Side-chain swaps in a minibinder against Rhodobacterales acetolactate synthase

This site on acetolactate synthase from Rhodobacterales posed a mixed chemical problem: a binder had to cover aromatic and aliphatic side chains while satisfying the polar groups of nearby strands and loops. Every binding verdict below came from a prediction, and the structures were likewise computed rather than measured.

Target sequence: MRISALCLTASAAMAQPLSARAQELLSPSGLAMELHEVLYELQPYSDELWAILRILAPGLAGSTADPQADLDWACAEWGPTAMDTAPEPPVQVVVQIMDQIVPRGQVNADATQFFAGYVIRNNTCIWEGF

Starting binder, 87 residues: QSAEELFAKLMEKISEMGGMDIEDFAEAYIELRDDDEIGRATFRLNNDVFVFGITEDAREAIRKLRELLKKNPNAAEELLKEMEKLR

A model of the two together, with the target as the first chain:
Amino acid sequence: MRISALCLTASAAMAQPLSARAQELLSPSGLAMELHEVLYELQPYSDELWAILRILAPGLAGSTADPQADLDWACAEWGPTAMDTAPEPPVQVVVQIMDQIVPRGQVNADATQFFAGYVIRNNTCIWEGF
Amino acid sequence: QSAEELFAKLMEKISEMGGMDIEDFAEAYIELRDDDEIGRATFRLNNDVFVFGITEDAREAIRKLRELLKKNPNAAEELLKEMEKLR
């Protein structure tokens, strides 16, 4: 005789925490965001090594939200891992949020970008002051 | 700290944050906003927006720079030309 109740647990595999991962990808202002790449660059004026978090947010240009919360959130989400992954410790993390992929340093009149700099201490992003 | 010295430091910082050459700023629309309520400044180059905090020591110099840039639509271009003379 065969046990026919063995397939009841298959639906648990479909119920992986997809919704929790989707919430982790939404910014405080409700924008979908994806880490496109991380660059480690020596800066020409300060002579400091920085980590650059290049983040794609296709809805950015249409948003009227104040960008501060999204910038801070992006640093908290991806900054500490970028610091830990670096071949040598970066001095700063820069968050670069772009509505389309713009090659680093390129000016593109059709693109929208927001930038903010942070220092990371104890896995905490501290907004860079001028 | 003079407004010119502050502008030069700001352009270097913006250049590094954006990975951009300062020479590319000459053709850009430039706007500086000061948000005293949260100690924030916002520097705009066309559609590229740079957000940074204002330290207490820099607060007065930032305010003076903002007034310079607002008063004269050519002020940013003139300051950039002065920076290039020092190179």

In the starting model, binder strand 3 paired with the target backbone at Gln113 and Phe115, while helix 1 lay against target Tyr45, Trp50 and Phe130. Each variant was built from, and compared with, the best design so far, called the incumbent.

Where p.Glu16Met and p.Thr55Ile were made, predicted affinity fell sharply. In helix 1, Glu16 had hydrogen-bonded to target Ser46 and the Tyr45 backbone, which a methionine side chain is ill suited to do. Loop residue Thr55 had held target Phe130. The variant could not be placed reliably, leaving its contacts unknown.

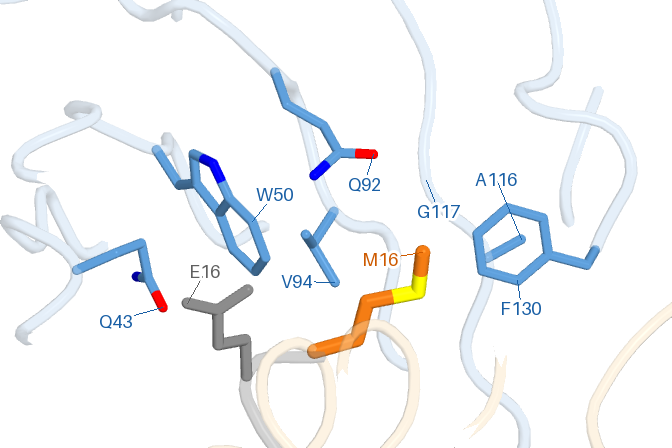
The p.Glu16Met swap, old side chain gray and new orange, with target residues including Gln43, Trp50 and Phe130 in blue. Here and below, any dashes link polar atoms that lie close in one sampled model; a bond that most other predictions lack is treated as absent in the text.

With p.Leu6Asn and p.Glu12Gln, both in helix 1, modelled binding was much weaker. Gln12 still rested on target Tyr45, but Asn6 scarcely reached target Phe130, and binder Gly53 lost its backbone bond to target Glu128. A short amide probably covered the ring less well than leucine.

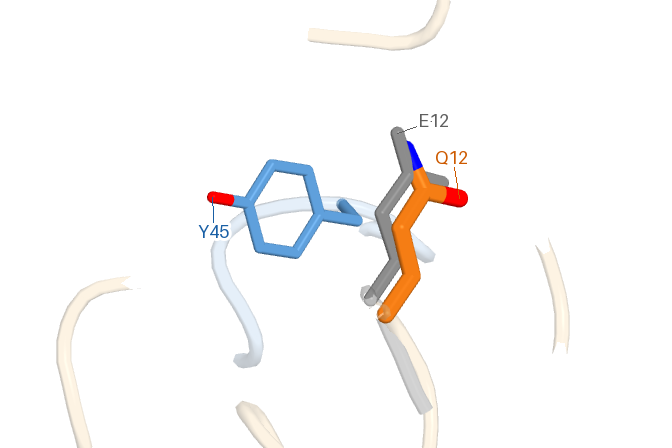
The p.Glu12Gln swap beside target Tyr45.

The pair p.Glu12Gln and p.Asp24Glu was evaluated, and the prediction was unfavorable. Gln12 again met target Tyr45, and position 24 in helix 2 still only grazed target Val107. Binder Ile22 lost contact with Tyr45, perhaps outweighing a new salt bridge from binder Arg33 to target Asp66.

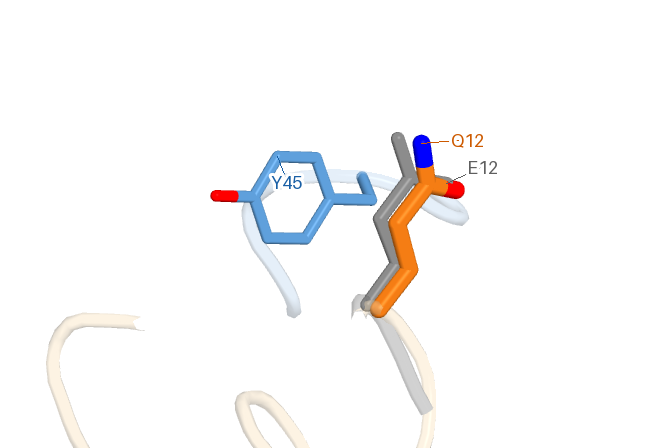
The p.Glu12Gln swap with target Tyr45.

Set against the incumbent, the p.Gly18Ser and p.Thr55Ser variant had superior predicted binding. At the end of helix 1, Ser18 kept its backbone bond to target Arg104, added one to Gly105 and touched Phe115. Ser55 gave up threonine's packing but retained the hydrogen bonds to target Phe130. Binder Met17 and Asp24 also settled against target Val94 and Val107, respectively, suggesting a closer overall fit. Both swaps were carried forward.

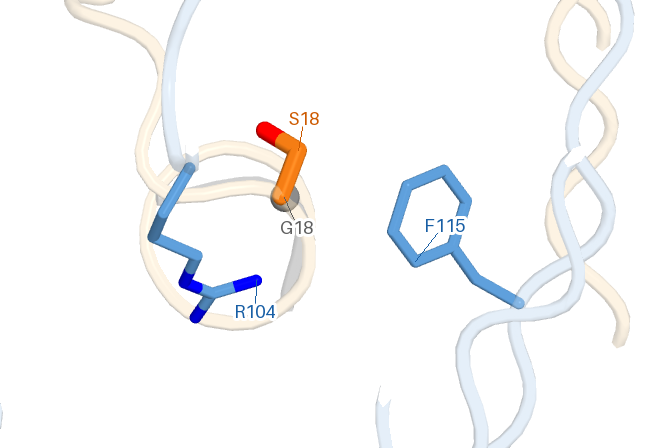
The p.Gly18Ser swap near target Arg104 and Phe115.

Where p.Glu16Tyr and p.Arg87Phe were made, predicted affinity dropped. Tyr16 lay against target Pro44 and Trp50 but lacked glutamate's hydrogen bonds to Tyr45 and Ser46. At the binder's C terminus, Phe87 forfeited arginine's bond to target Tyr45. Either polar loss could have mattered.

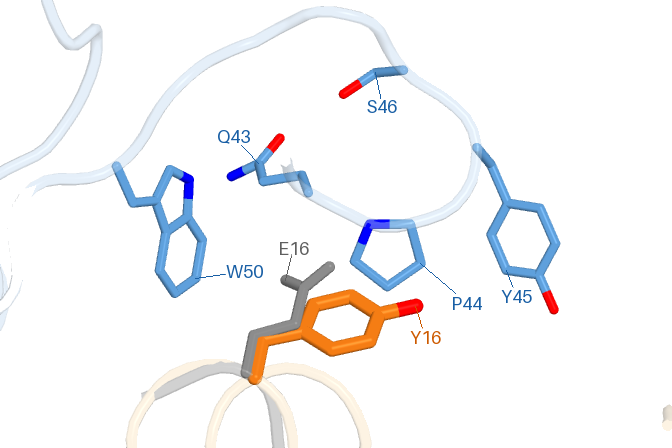
The p.Glu16Tyr swap with target Pro44, Tyr45, Ser46 and Trp50.

With p.Ser18Ala and p.Ile54Val, modelled binding was about as strong as in the incumbent, which was retained. Ala18 reproduced serine's contacts, implying that the hydroxyl was dispensable. Position 54 in strand 3 only brushed target Phe130 with either side chain.

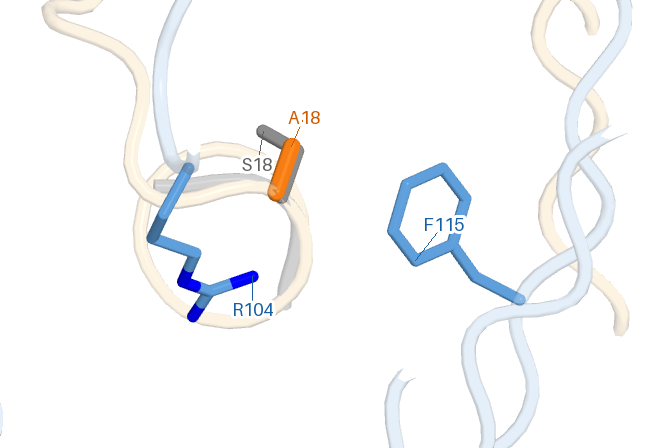
The p.Ser18Ala swap near target Arg104 and Phe115.

For p.Glu16His with p.Phe52Met, the computed effect on binding was unfavorable. Met52 in strand 3 preserved contact with target Phe130. His16, however, let go of the target's Pro44 to Ser46 loop, and binder Lys13 and Met17 came off target Trp50, suggesting that helix 1 had loosened.

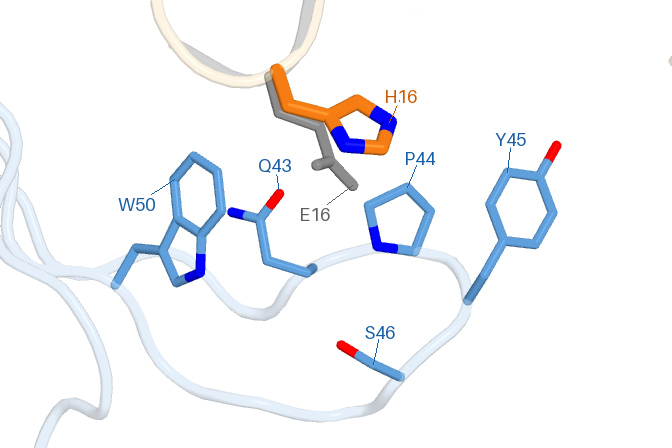
The p.Glu16His swap with target Tyr45, Ser46 and Trp50.

The p.Lys13Tyr and p.Asn47Trp variant was far inferior to the incumbent in predicted binding. Lys13 in helix 1 had lain across target Trp50 and Phe130 and formed a salt bridge with Glu128, while loop residue Asn47 had bonded to the target backbone at Ala109 and Gln113. Lost charge or added bulk may have been responsible, but no dependable complex emerged.

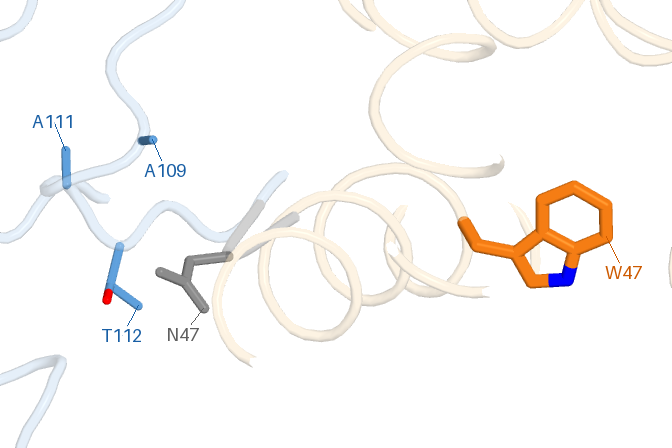
The p.Asn47Trp swap, laid onto the earlier design's pose, near target Ala109, Ala111 and Thr112.

Where p.Phe50Arg and p.Gly53Phe were made in strand 3, expected affinity plunged. Phe50 had rested on target Phe115, and Gly53 had paired with the target backbone at Phe130. Charging a nonpolar contact was plausibly costly, although the variant's placement was too uncertain to separate the swaps.

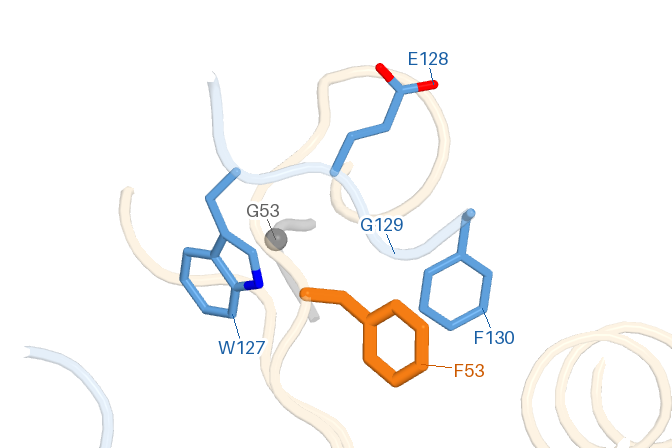
The p.Gly53Phe swap alongside target Trp127 to Phe130.

With p.Ile22Leu and p.Phe50Asn, modelled binding was much weaker, and no trustworthy arrangement was found. Ile22 in helix 2 had touched target Tyr45. Leucine conserved its hydrophobic character, so suspicion again fell on losing the binder's ring against target Phe115.

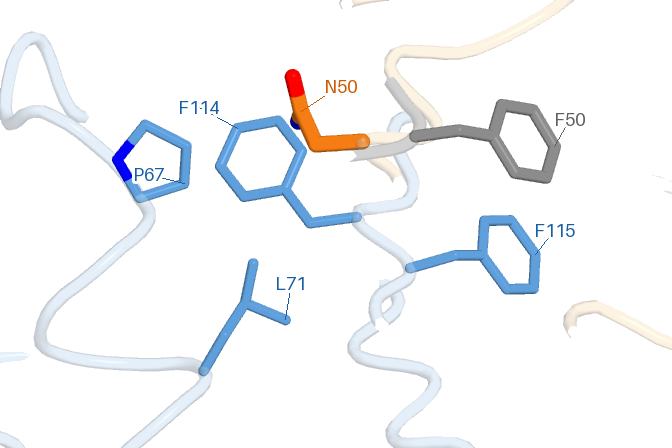
The p.Phe50Asn swap, laid onto the earlier design's pose, near target Leu71, Phe114 and Phe115.

Evaluation of p.Glu16Lys with p.Arg40Tyr gave an unfavorable prediction. Lys16 kept contact with target Trp50 but not the bonds to Tyr45 and Ser46. In strand 2, Tyr40 reduced a salt bridge with target Asp66 to a hydrogen bond and no longer met Trp127. Both changes may have weakened polar anchoring.

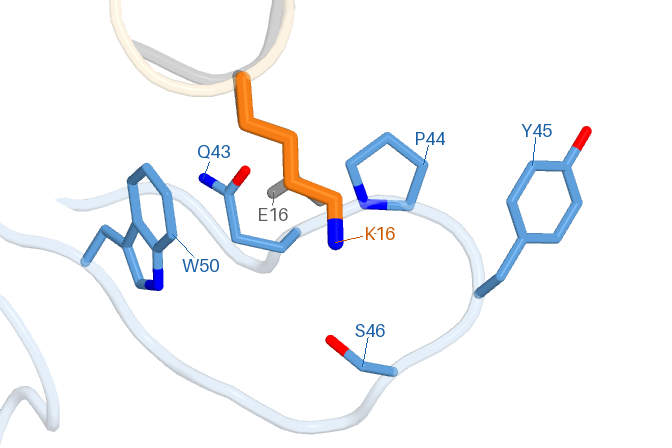
The p.Glu16Lys swap with target Tyr45, Ser46 and Trp50.

Against the incumbent, p.Ser18Gln with p.Phe52Val gave inferior computed binding. Gln18 added a bond to the target's Gln106 backbone, but binder Met20 and Asp24 lost contacts along that loop. The smaller Val52 no longer reached target Phe130, another possible cause.

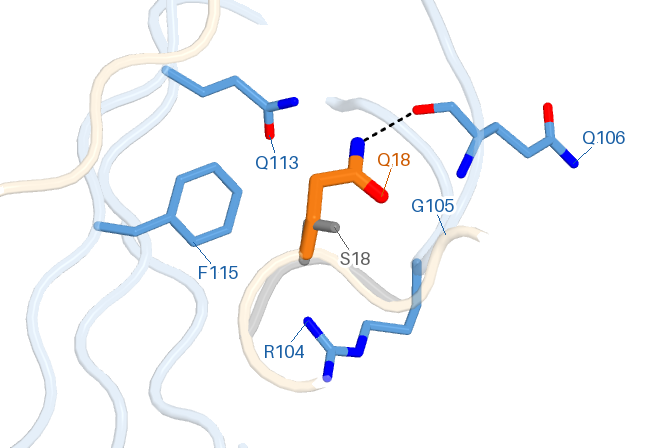
The p.Ser18Gln swap near target Arg104, Gly105, Gln106 and Phe115.

Where p.Leu6Ile and p.Phe52Asn were made, predicted affinity fell steeply. Ile6 lost an already marginal contact with target Phe130. Asn52 left that ring to bond with target Gln68 and the Phe115 backbone, while binder Asn47 lost its bonds. The strand pairing appeared to have slipped out of register.

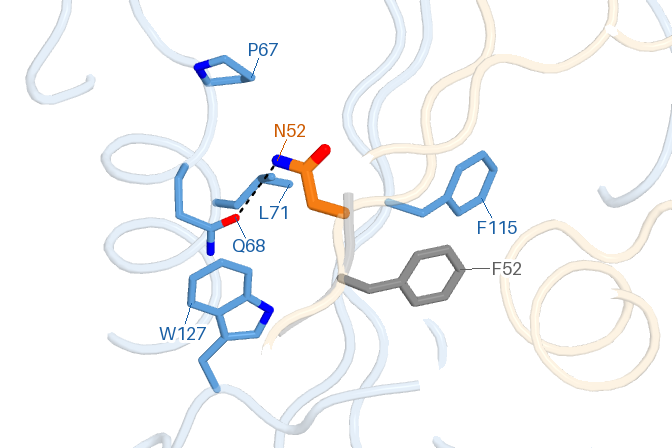
The p.Phe52Asn swap, with the old binder laid onto the new pose, near target Gln68, Phe115 and Trp127.

With p.Ser15Met and p.Asn47Tyr, the modelled association was far weaker. Met15 in helix 1 made fuller contact with target Tyr45, but Tyr47 found no lasting partner in place of target Ala109 and Gln113. A compact amide seemed to suit this binder loop better than a large ring.

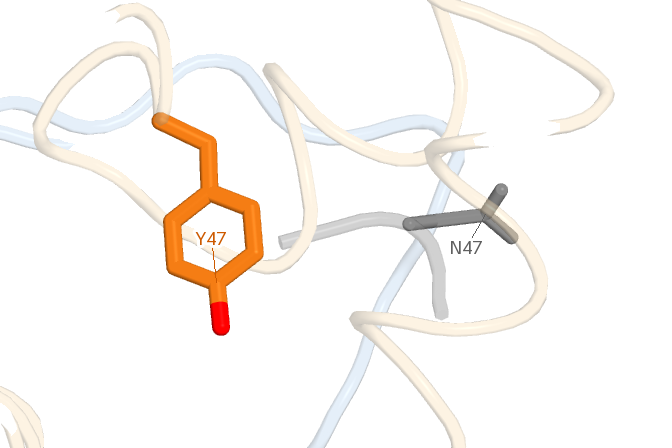
The p.Asn47Tyr swap, with the old binder laid onto the new pose.

For p.Met20His with p.Val51Tyr, the predicted effect was neutral, and neither was kept. Loop residue His20 gained a bond to target Gly105 as binder Ser18 lost its own. In strand 3, Tyr51 retained its backbone bonds and contact with target Leu71, trading packing against Trp127 for Pro67 and Phe114. Gains and losses apparently balanced.

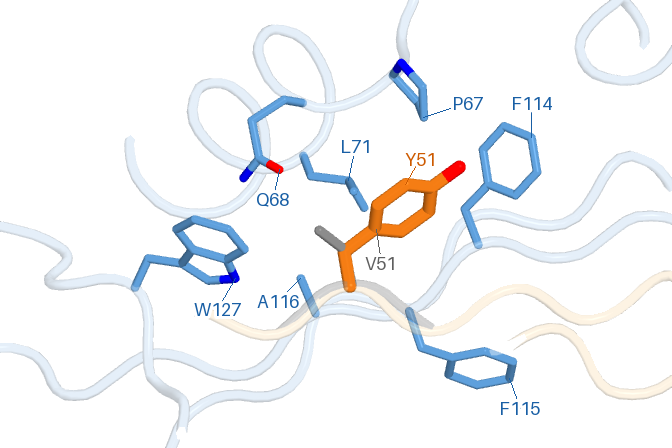
The p.Val51Tyr swap among target Pro67, Leu71, Phe114 and Trp127.

Compared with the incumbent, the p.Asp48Ser and p.Ala76Phe variant was superior in predicted binding. Ser48 in strand 3 still hydrogen-bonded to target Gln113, with less packing, and Phe76 in helix 4 made no persistent target contact. Binder Arg40 gained a bond to target Gln68, and binder Asn46 met target Ala109. The swapped residues' own contacts did not explain the gain. Both were carried forward.

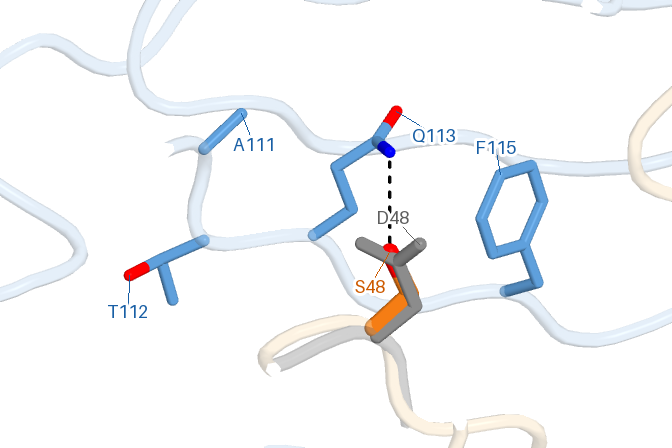
The p.Asp48Ser swap near target Thr112, Gln113 and Phe115.

Where p.Glu16Val and p.Gly53Trp were made, expected affinity declined. Trp53 kept the backbone bond to target Phe130 and lay against Trp127, so a large residue could be accommodated. Val16 lost the bonds to target Tyr45 and Ser46, and binder Lys13 and Met17 left target Trp50, making helix 1 the likelier source of the decline.

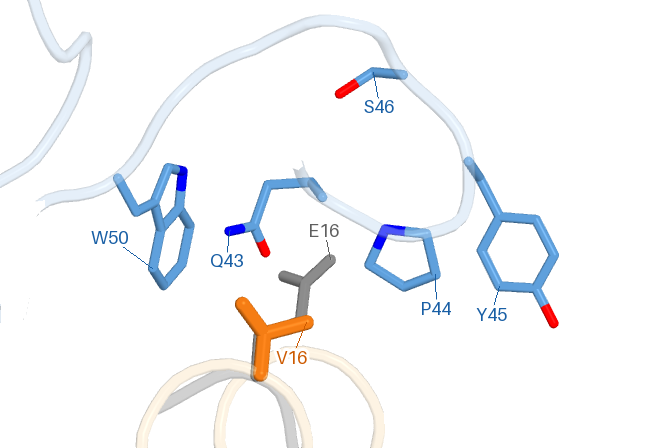
The p.Glu16Val swap with target Gln43, Tyr45, Ser46 and Trp50.

The best design combined p.Gly18Ser, p.Asp48Ser, p.Thr55Ser and p.Ala76Phe. Its interface was confidently modelled, and its predicted binding was far better than that of the starting design.

Final sequence: QSAEELFAKLMEKISEMSGMDIEDFAEAYIELRDDDEIGRATFRLNNSVFVFGISEDAREAIRKLRELLKKNPNAFEELLKEMEKLR

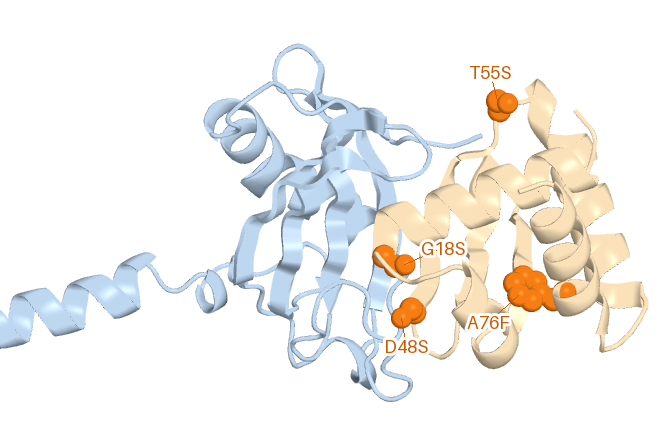
The final complex, with the target pale blue, the binder pale orange and side chains that differ from the start as orange spheres.

Overall, the predictions favored a binder strand paired in register with the target backbone, with a compact Asn47 leading into it and aromatic Phe50 and Phe52 against target Phe115 and Phe130. In helix 1, they favored Glu16 bonding to the target's Tyr45 and Ser46 loop, Lys13 and Met17 covering target Trp50, and nonpolar Leu6 near target Phe130. Serine or alanine suited binder position 18, serine suited 48 and 55, and Arg40 supplied a charge opposite target Asp66, while positions 20 and 51 tolerated rings. Because swaps came in pairs, these assignments remained inferences. The changes to avoid, on this computed evidence, were replacing Glu16, placing a bulky aromatic at 47, and putting polar side chains at 6, 50 or 52.